# Nanobody substitutions against a Rhizobiaceae ribonuclease

A tryptophan on a short helical stretch, just past a run of mostly charged residues, is the landmark of this site. The target is a ribonuclease from Rhizobiaceae, possibly one domain of the full protein, and the binder is a nanobody (VHH). All structures and outcomes here are computed predictions rather than measurements, and real binding may differ.

Target sequence: MKTRAMMHLMRLAAVALGLANAPLAAAQESSASEGETGGGRTEYVLAVSWQPGFCETWPDRKECIGQTAERFDATNFSLHGLWPLKKSYCGVEADLKARDRKGDWLELPEVDMGDETAKRLLVAMPGVKSGLDRHQWLRNGTCQTANAEDYFALQLRLLDELNRSAVRALFADAIGKELDEKQIKQAFDQGFGAGAGDRVRMRCQSVNGRDVITGLTIGLSGDLSGKAELADLIQAAGPTEFKCAKGIADAAGRG

Starting nanobody: QVQLQESGGGLVQAGGSLRLSCAASGRSSNVNGMGWFRQAPGKEREFVAAIGWIRGPTNYADSVKGRFTISRDNAKNTVYLQMNSLKPEDTAVYYCAAGLLYWGELYAGYWGQGTQVTVSS

The two are predicted to dock like this:
Amino acid sequence: MKTRAMMHLMRLAAVALGLANAPLAAAQESSASEGETGGGRTEYVLAVSWQPGFCETWPDRKECIGQTAERFDATNFSLHGLWPLKKSYCGVEADLKARDRKGDWLELPEVDMGDETAKRLLVAMPGVKSGLDRHQWLRNGTCQTANAEDYFALQLRLLDELNRSAVRALFADAIGKELDEKQIKQAFDQGFGAGAGDRVRMRCQSVNGRDVITGLTIGLSGDLSGKAELADLIQAAGPTEFKCAKGIADAAGRG
Amino acid sequence: QVQLQESGGGLVQAGGSLRLSCAASGRSSNVNGMGWFRQAPGKEREFVAAIGWIRGPTNYADSVKGRFTISRDNAKNTVYLQMNSLKPEDTAVYYCAAGLLYWGELYAGYWGQGTQVTVSS
């Protein structure tokens, strides 16, 4: 019934909520695209951030201190998380769930993953410096894969595919400039096939009267346990509303 | 620790307005945002709005965008929720919350006791 998406390592990762608390809404509300842009039903959401925009609203966070134009996250998408729809905290004890919901993520248990994956994740997910990996595993990963290694290795592979695509090229070429829905959807369609852009939501934040892009969420469906490519996972998902119609792809260090 | 006290709830006719206030006292270095959640009878508590305490970014639930405005007065350690064009479905207990505001989501470690808002048709 189900089949559920490639990357190099050495990349870093991202943030946004096009769904205004998309992780909560998607998790709380508690299945093949020929010629049509439909797909099946969205089962997962990959959340990636544009860290320069995110850090403009949170410059004092550990992962935002010292951000420069030379860092990986200045010109590449970064990981925020991978969210199974309608599930959260699977098999997680109530006390641990409560600690996670308070937001002191560095107080959560360290995530058990291989050294190579952990090293790559520190680059691809700057939020690891603030415990984002621990939060994402507890809330979302426990519902997704049998172990944390598989959960983060999958995200690293999918992020690498995104960062090698026309989508990343569009953002990197537009630093300091505004991007709109049409441009972003077209880049997704170029990188991942016709209709891919219909599975994307953009997250923006208003800062001093400017709408700044903080990230994207990408609807996915299919078997995540295999080696399915990002394009296949996107095409299998259902369409969604893009949300923020335009925003600025900010430069690192802009504050 | 942080203590939160809501005020401003009450009964209002549909189409009307209310302004909620939440005064914060005490300290926590882990708090960078405040906001509002609401819970209607028999429903789960849901997010309404949040604001960053120092830097000021705001986030709203889709159901209240354009009708509700969150704001703050740091001199008074107070956050406000201006609720306009109220509808009967806005009827709920409104809770002030404080915690980590991250990617538009408020991870609330501290809660007020709640204030009732009732919107009659």

Numbering is sequential along each chain, with no antibody scheme. The landmark is target W105, which binder L100, Y102 and Y107 of CDR3 initially touch. Binder W103 sits in a pocket that includes target V48, H80 and W83, while CDR1 and CDR2 meet the target loop around W58. Each candidate makes substitutions in the incumbent, the best binder so far.

1. L100R, in CDR3, gives a large predicted loss. The leucine rests against target G103 and W105, and with arginine the nanobody cannot be placed reliably. A charge may be hard to accommodate at this nonpolar contact in the starting design.

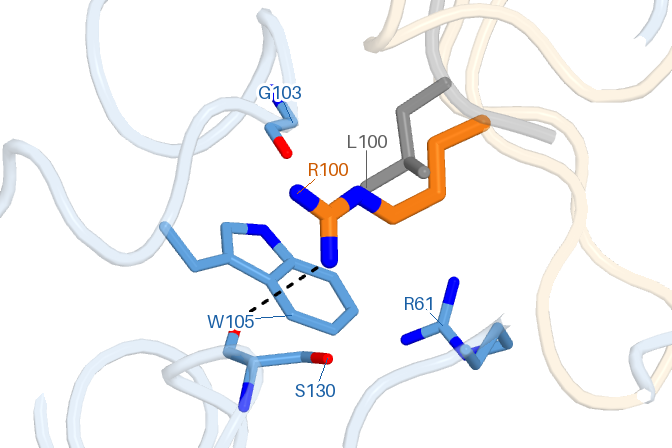
L100R is shown near target R61, G103, W105 and S130, with the old side chain gray, the new one orange and target residues blue. Each close-up shows one of several predicted models, with close polar atoms joined by dashes; the discussion ignores those that don't recur across predictions.

2. With P57F/Y102Q, in CDR2 and CDR3, predicted binding is greatly reduced. Binder P57 touches target T57, W58 and Q205, and Y102 lies among target F54, R61, H80, W105 and L132. The candidate has no dependable pose. Polar glutamine plausibly suits that largely aromatic patch poorly, but either substitution could be responsible.

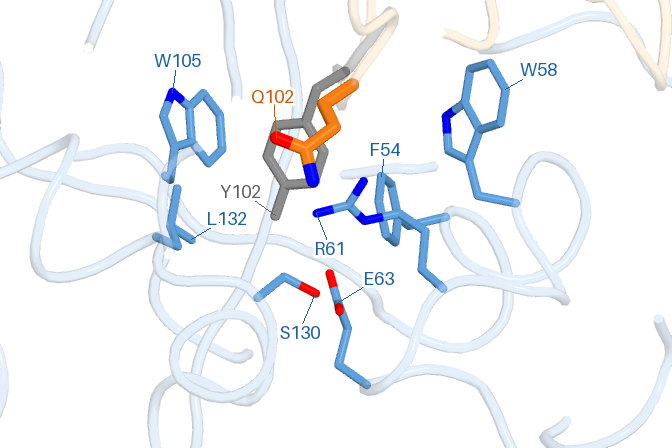
Y102Q is overlaid on the earlier pose beside target F54, R61, W105 and L132.

3. N30W, in CDR1, is a predicted gain and becomes the incumbent. The asparagine touches and hydrogen-bonds to target D104. Tryptophan keeps both interactions and extends over target K102 and G103, so its broader surface probably helps. The pose also shifts, adding a hydrogen bond between the backbones of binder G109 and target K102.

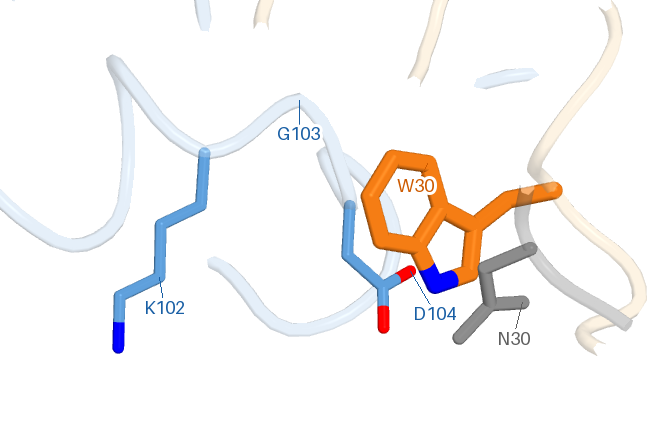
N30W is shown with target K102, G103 and D104.

4. Predicted affinity is far lower for Y102R/G104Y/G109R, all in CDR3. In the incumbent, Y102 occupies the aromatic patch, G104 grazes target R203 and G109 pairs with the backbone of target K102. No convincing complex emerges for the candidate. Charge in the patch or crowding where the glycines were could explain this.

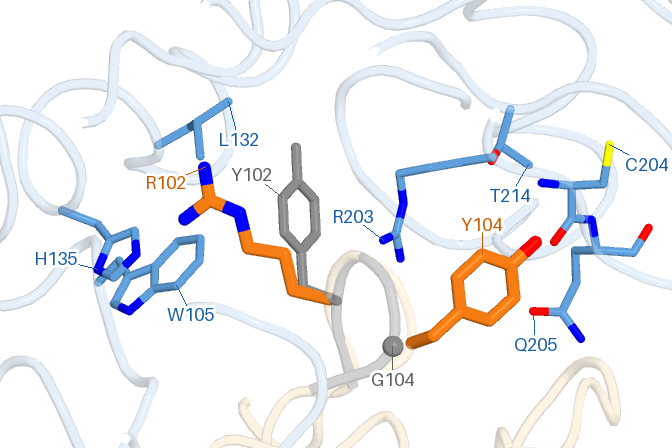
Y102R and G104Y are laid onto the earlier pose near target W105, L132, H135 and R203.

5. G52E, in CDR2, sharply reduces predicted binding. The glycine only brushes target W58, and the glutamate version finds no reliable placement. There may be too little room beside that ring for a long, charged side chain.

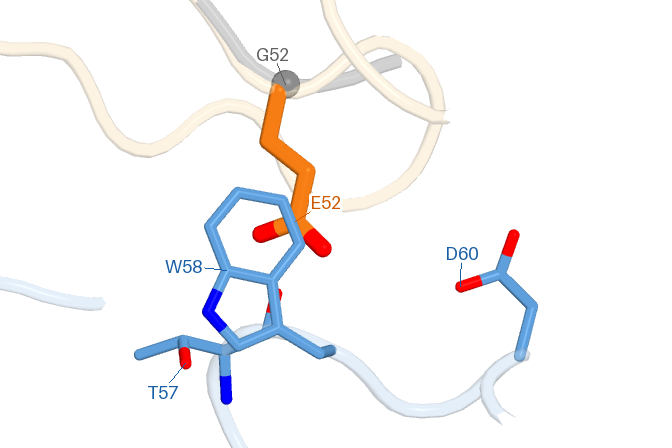
G52E is superimposed on the earlier pose with target T57, W58 and D60.

6. R55K/L100I, spanning CDR2 and CDR3, brings a large predicted loss. Binder R55 lies against target P59, and L100 against target G103 and W105. Both substitutions are conservative, yet the pose becomes uncertain. The contacts do not explain a loss this large.

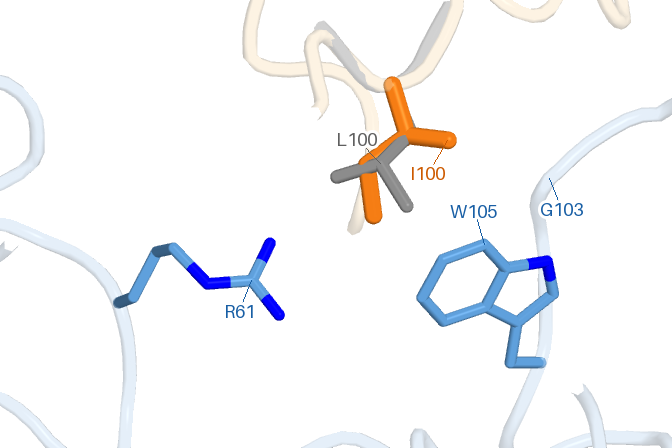
L100I is placed on the earlier pose next to target R61, G103 and W105.

7. Predicted binding is improved by P57I, in CDR2, which is carried forward. Proline contacts target W58 and Q205 in the incumbent, whereas isoleucine contacts target T57 and Q205 in a shifted pose. The branched side chain may fit better, or removing proline's constraint may let the loop settle.

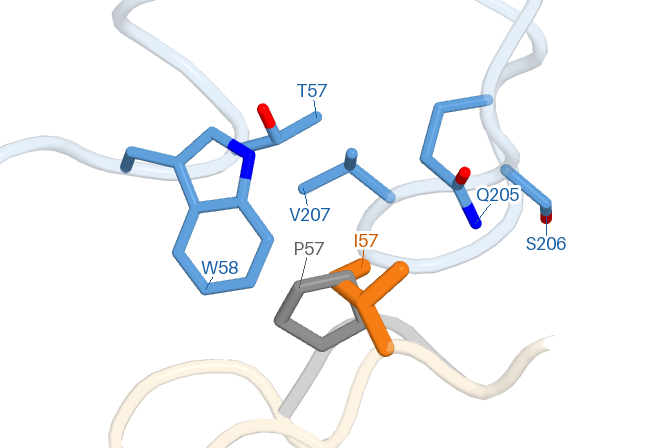
P57I appears with target T57, W58, Q205 and V207.

8. G52W/L101V/Y107R, in CDR2 and CDR3, has much lower predicted affinity. Binder G52 and L101 border target W58. Binder Y107 lies against target R101, G103, W105 and H135, with hydrogen bonds to H135 and R139. The candidate yields no trustworthy pose. Crowding at 52, shorter reach at 101 and a positive charge near target arginines are all possible causes.

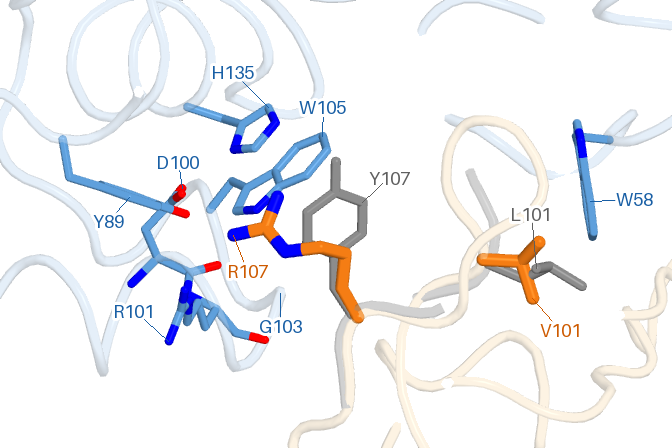
Y107R and L101V are overlaid on the earlier pose with target W58, R101, W105 and H135.

9. N32D, in CDR1, produces a large predicted loss. The asparagine sits against target W58, and with aspartate the binding mode is unresolved. Since the side chains are similar in shape, the added negative charge is the likely difficulty in this background.

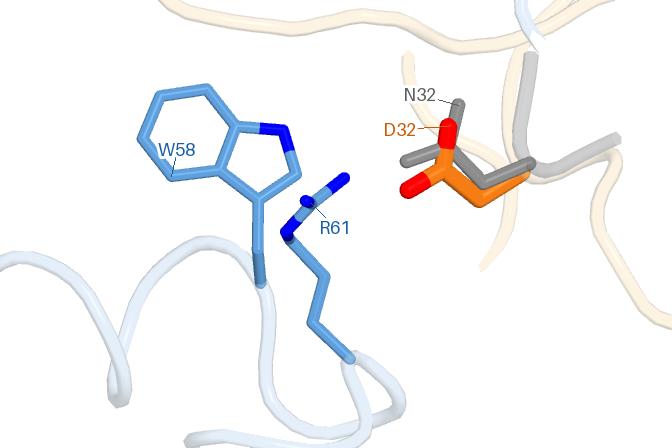
N32D is shown beside target W58 and R61.

10. For Y102M, in CDR3, predicted binding is strongly reduced. Tyrosine spans the patch formed by target F54, R61, H80, W105 and L132, while the methionine candidate cannot be positioned with confidence. This incumbent may rely on the broad, rigid ring to seat its loop.

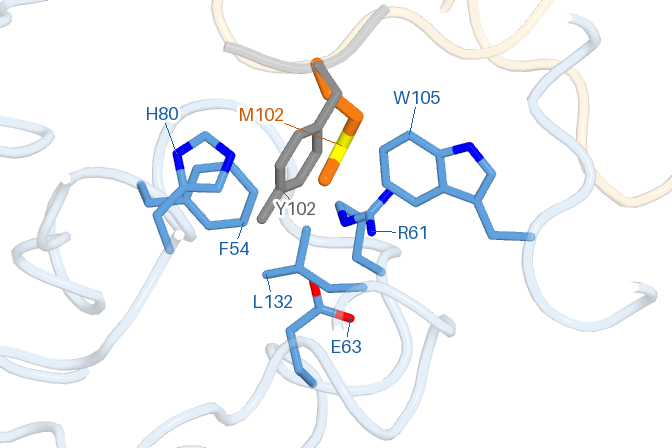
Y102M is laid onto the earlier pose among target F54, R61, H80, W105 and L132.

11. L100R, now in a binder carrying W30 and I57, is again a large predicted loss. The leucine touches target W105, and its replacement leaves no reliable pose. The substitutions kept so far appear insufficient to accommodate arginine here.

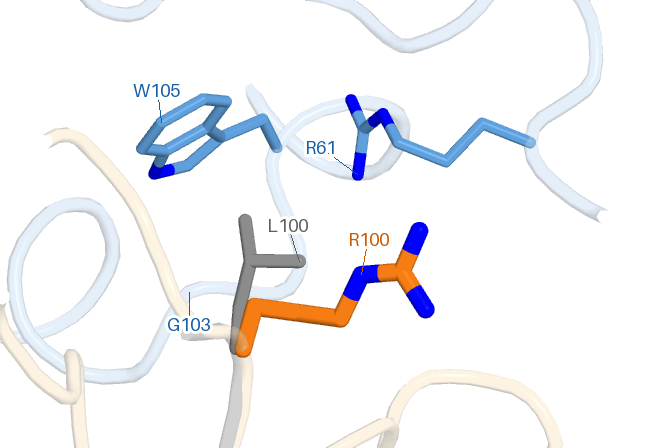
L100R is superimposed on the earlier pose near target R61, G103 and W105.

12. Predicted affinity is higher with N32D/L100R/Y107F, in CDR1 and CDR3, and all three enter the incumbent. Binder D32 stays against target W58 and adds a salt bridge to target R61, which also gains a hydrogen bond to the backbone of binder L101. Binder R100 touches target G103 and W105 and hydrogen-bonds to the G103 backbone, though it lies near the like charge of R61. Binder F107 keeps the tyrosine's packing but loses its hydrogen bonds. N32D and L100R each lose alone, so the aspartate may offset the repulsion between the arginines. Y107F is never tested alone, and its share is unknown.

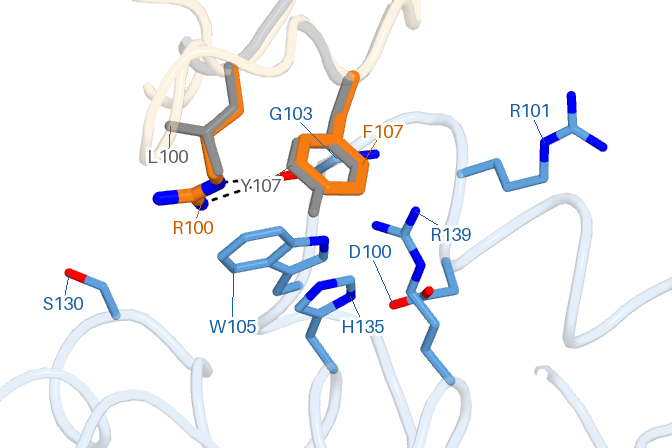
Y107F and L100R are shown with target R101, G103, W105, H135 and R139.

13. W30T/W103H/A108W, in CDR1 and CDR3, greatly reduces predicted binding. Binder W30 covers target K102 to D104, W103 fills the pocket around target V48, H80 and W83, and A108 pairs with the backbone of target R101. No credible pose remains. Shrinking both tryptophans probably costs packing, and bulk at 108 may disturb the pairing, but the effects cannot be separated.

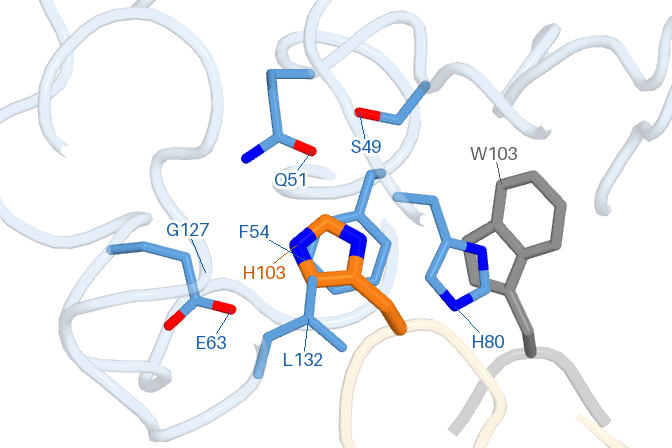
W103H is placed on the earlier pose near target S49, F54 and H80.

14. G33A/Y102M, in CDR1 and CDR3, gives a predicted gain, and both are kept. Neither glycine nor alanine at 33 makes lasting contact with the target. Methionine retains target F54, H80 and W105 but gives up R61 and L132. As the pose shifts, binder R100 escapes the charge of target R61 and hydrogen-bonds to the backbone of target S130. It also stops packing against target G103, and binder W103 leaves target F54. Because Y102M loses in candidate 10, its acceptance presumably depends on A33, the substitutions from candidate 12, or both.

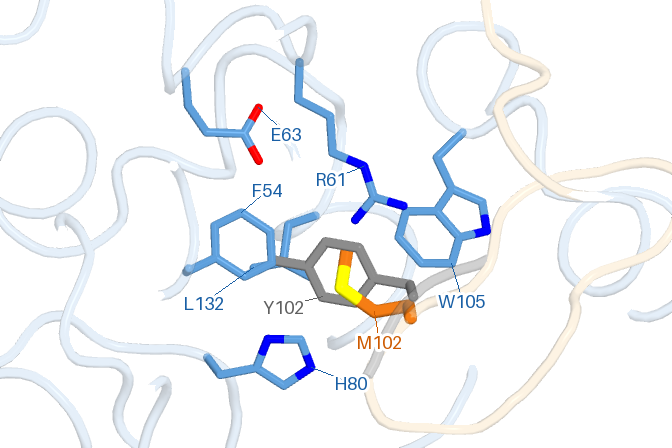
Y102M appears among target F54, R61, H80, W105 and L132.

15. R100T/F107K, both in CDR3, leaves predicted affinity far lower. Binder R100 bonds to the backbone of target G103 and S130, F107 touches target R101 and H135, and both lean on target W105. The candidate's placement is uncertain. Threonine is probably too short for those bonds, and lysine replaces a ring with positive charge in already basic surroundings.

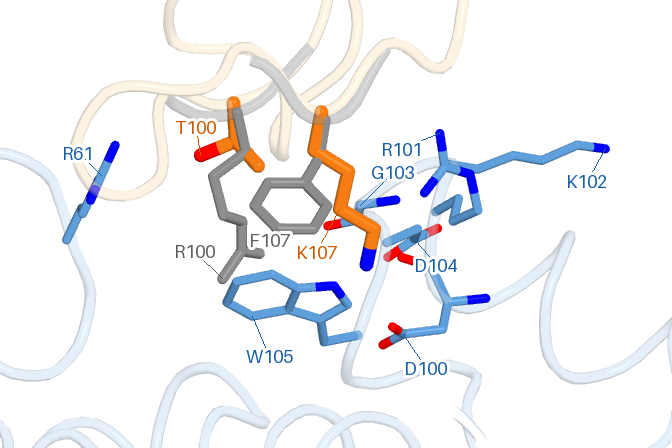
F107K and R100T are overlaid on the earlier pose with target R61, R101, G103 and W105.

16. With L101I/G104V, in CDR3, predicted binding is reduced, so the incumbent stands. Isoleucine preserves the leucine's contact with target W58 and its backbone hydrogen bond to target R61. Valine packs against target Q28 and R203, where glycine only grazes R203. The pose shifts, but these contacts do not explain the loss. Beta-branched side chains may strain the loop.

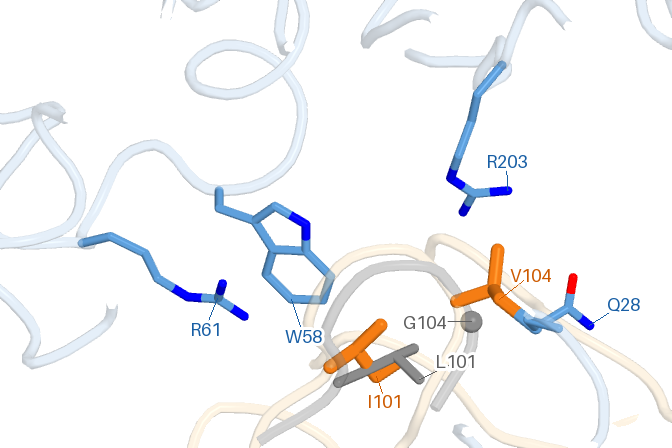
L101I and G104V are shown with target Q28, W58, R61 and R203.

The best design overall is candidate 14, which carries N30W/N32D/G33A/P57I/L100R/Y102M/Y107F. It is a large predicted gain over the start, and its interface is modelled with confidence.

Final nanobody: QVQLQESGGGLVQAGGSLRLSCAASGRSSWVDAMGWFRQAPGKEREFVAAIGWIRGITNYADSVKGRFTISRDNAKNTVYLQMNSLKPEDTAVYYCAAGRLMWGELFAGYWGQGTQVTVSS

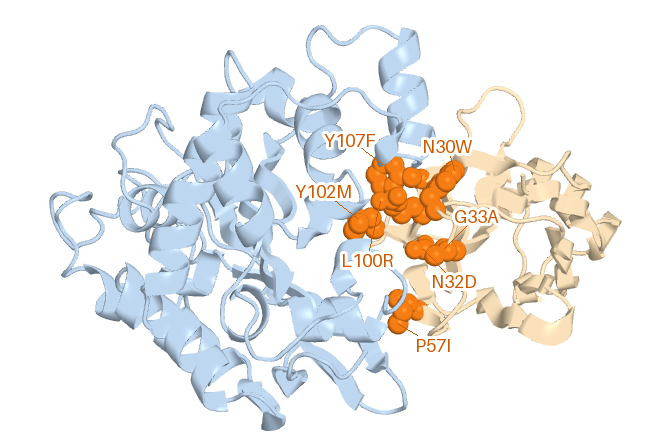
The whole final complex shows the target in pale blue and the binder in pale orange, with side chains that differ from the start as orange spheres.

The predictions favor a CDR3 that brings large nonpolar side chains to the target's aromatic surface. Binder W103 fills the pocket by target H80 and W83, L101 meets target W58, and M102 and F107 lie against target W105. Polar contacts border this core: binder E105 forms a salt bridge with target R139, and the backbone at 108 and 109 pairs with target R101 and K102. The clearest individual preferences are tryptophan at binder position 30, covering target K102 to D104, and isoleucine at 57, against target T57 and Q205.

Other preferences depend on context. Binder D32, bridging to target R61, and R100, bonding to the target backbone, are favored together alongside F107, but neither is favored alone. Methionine at 102 is favored only in the design that also has those residues and A33. The predictions argue for keeping glycine at 52 and, less directly, at 104. They also discourage glutamine or arginine at 102, positive charge at 107 and smaller residues at 103, although that evidence comes only from combined substitutions.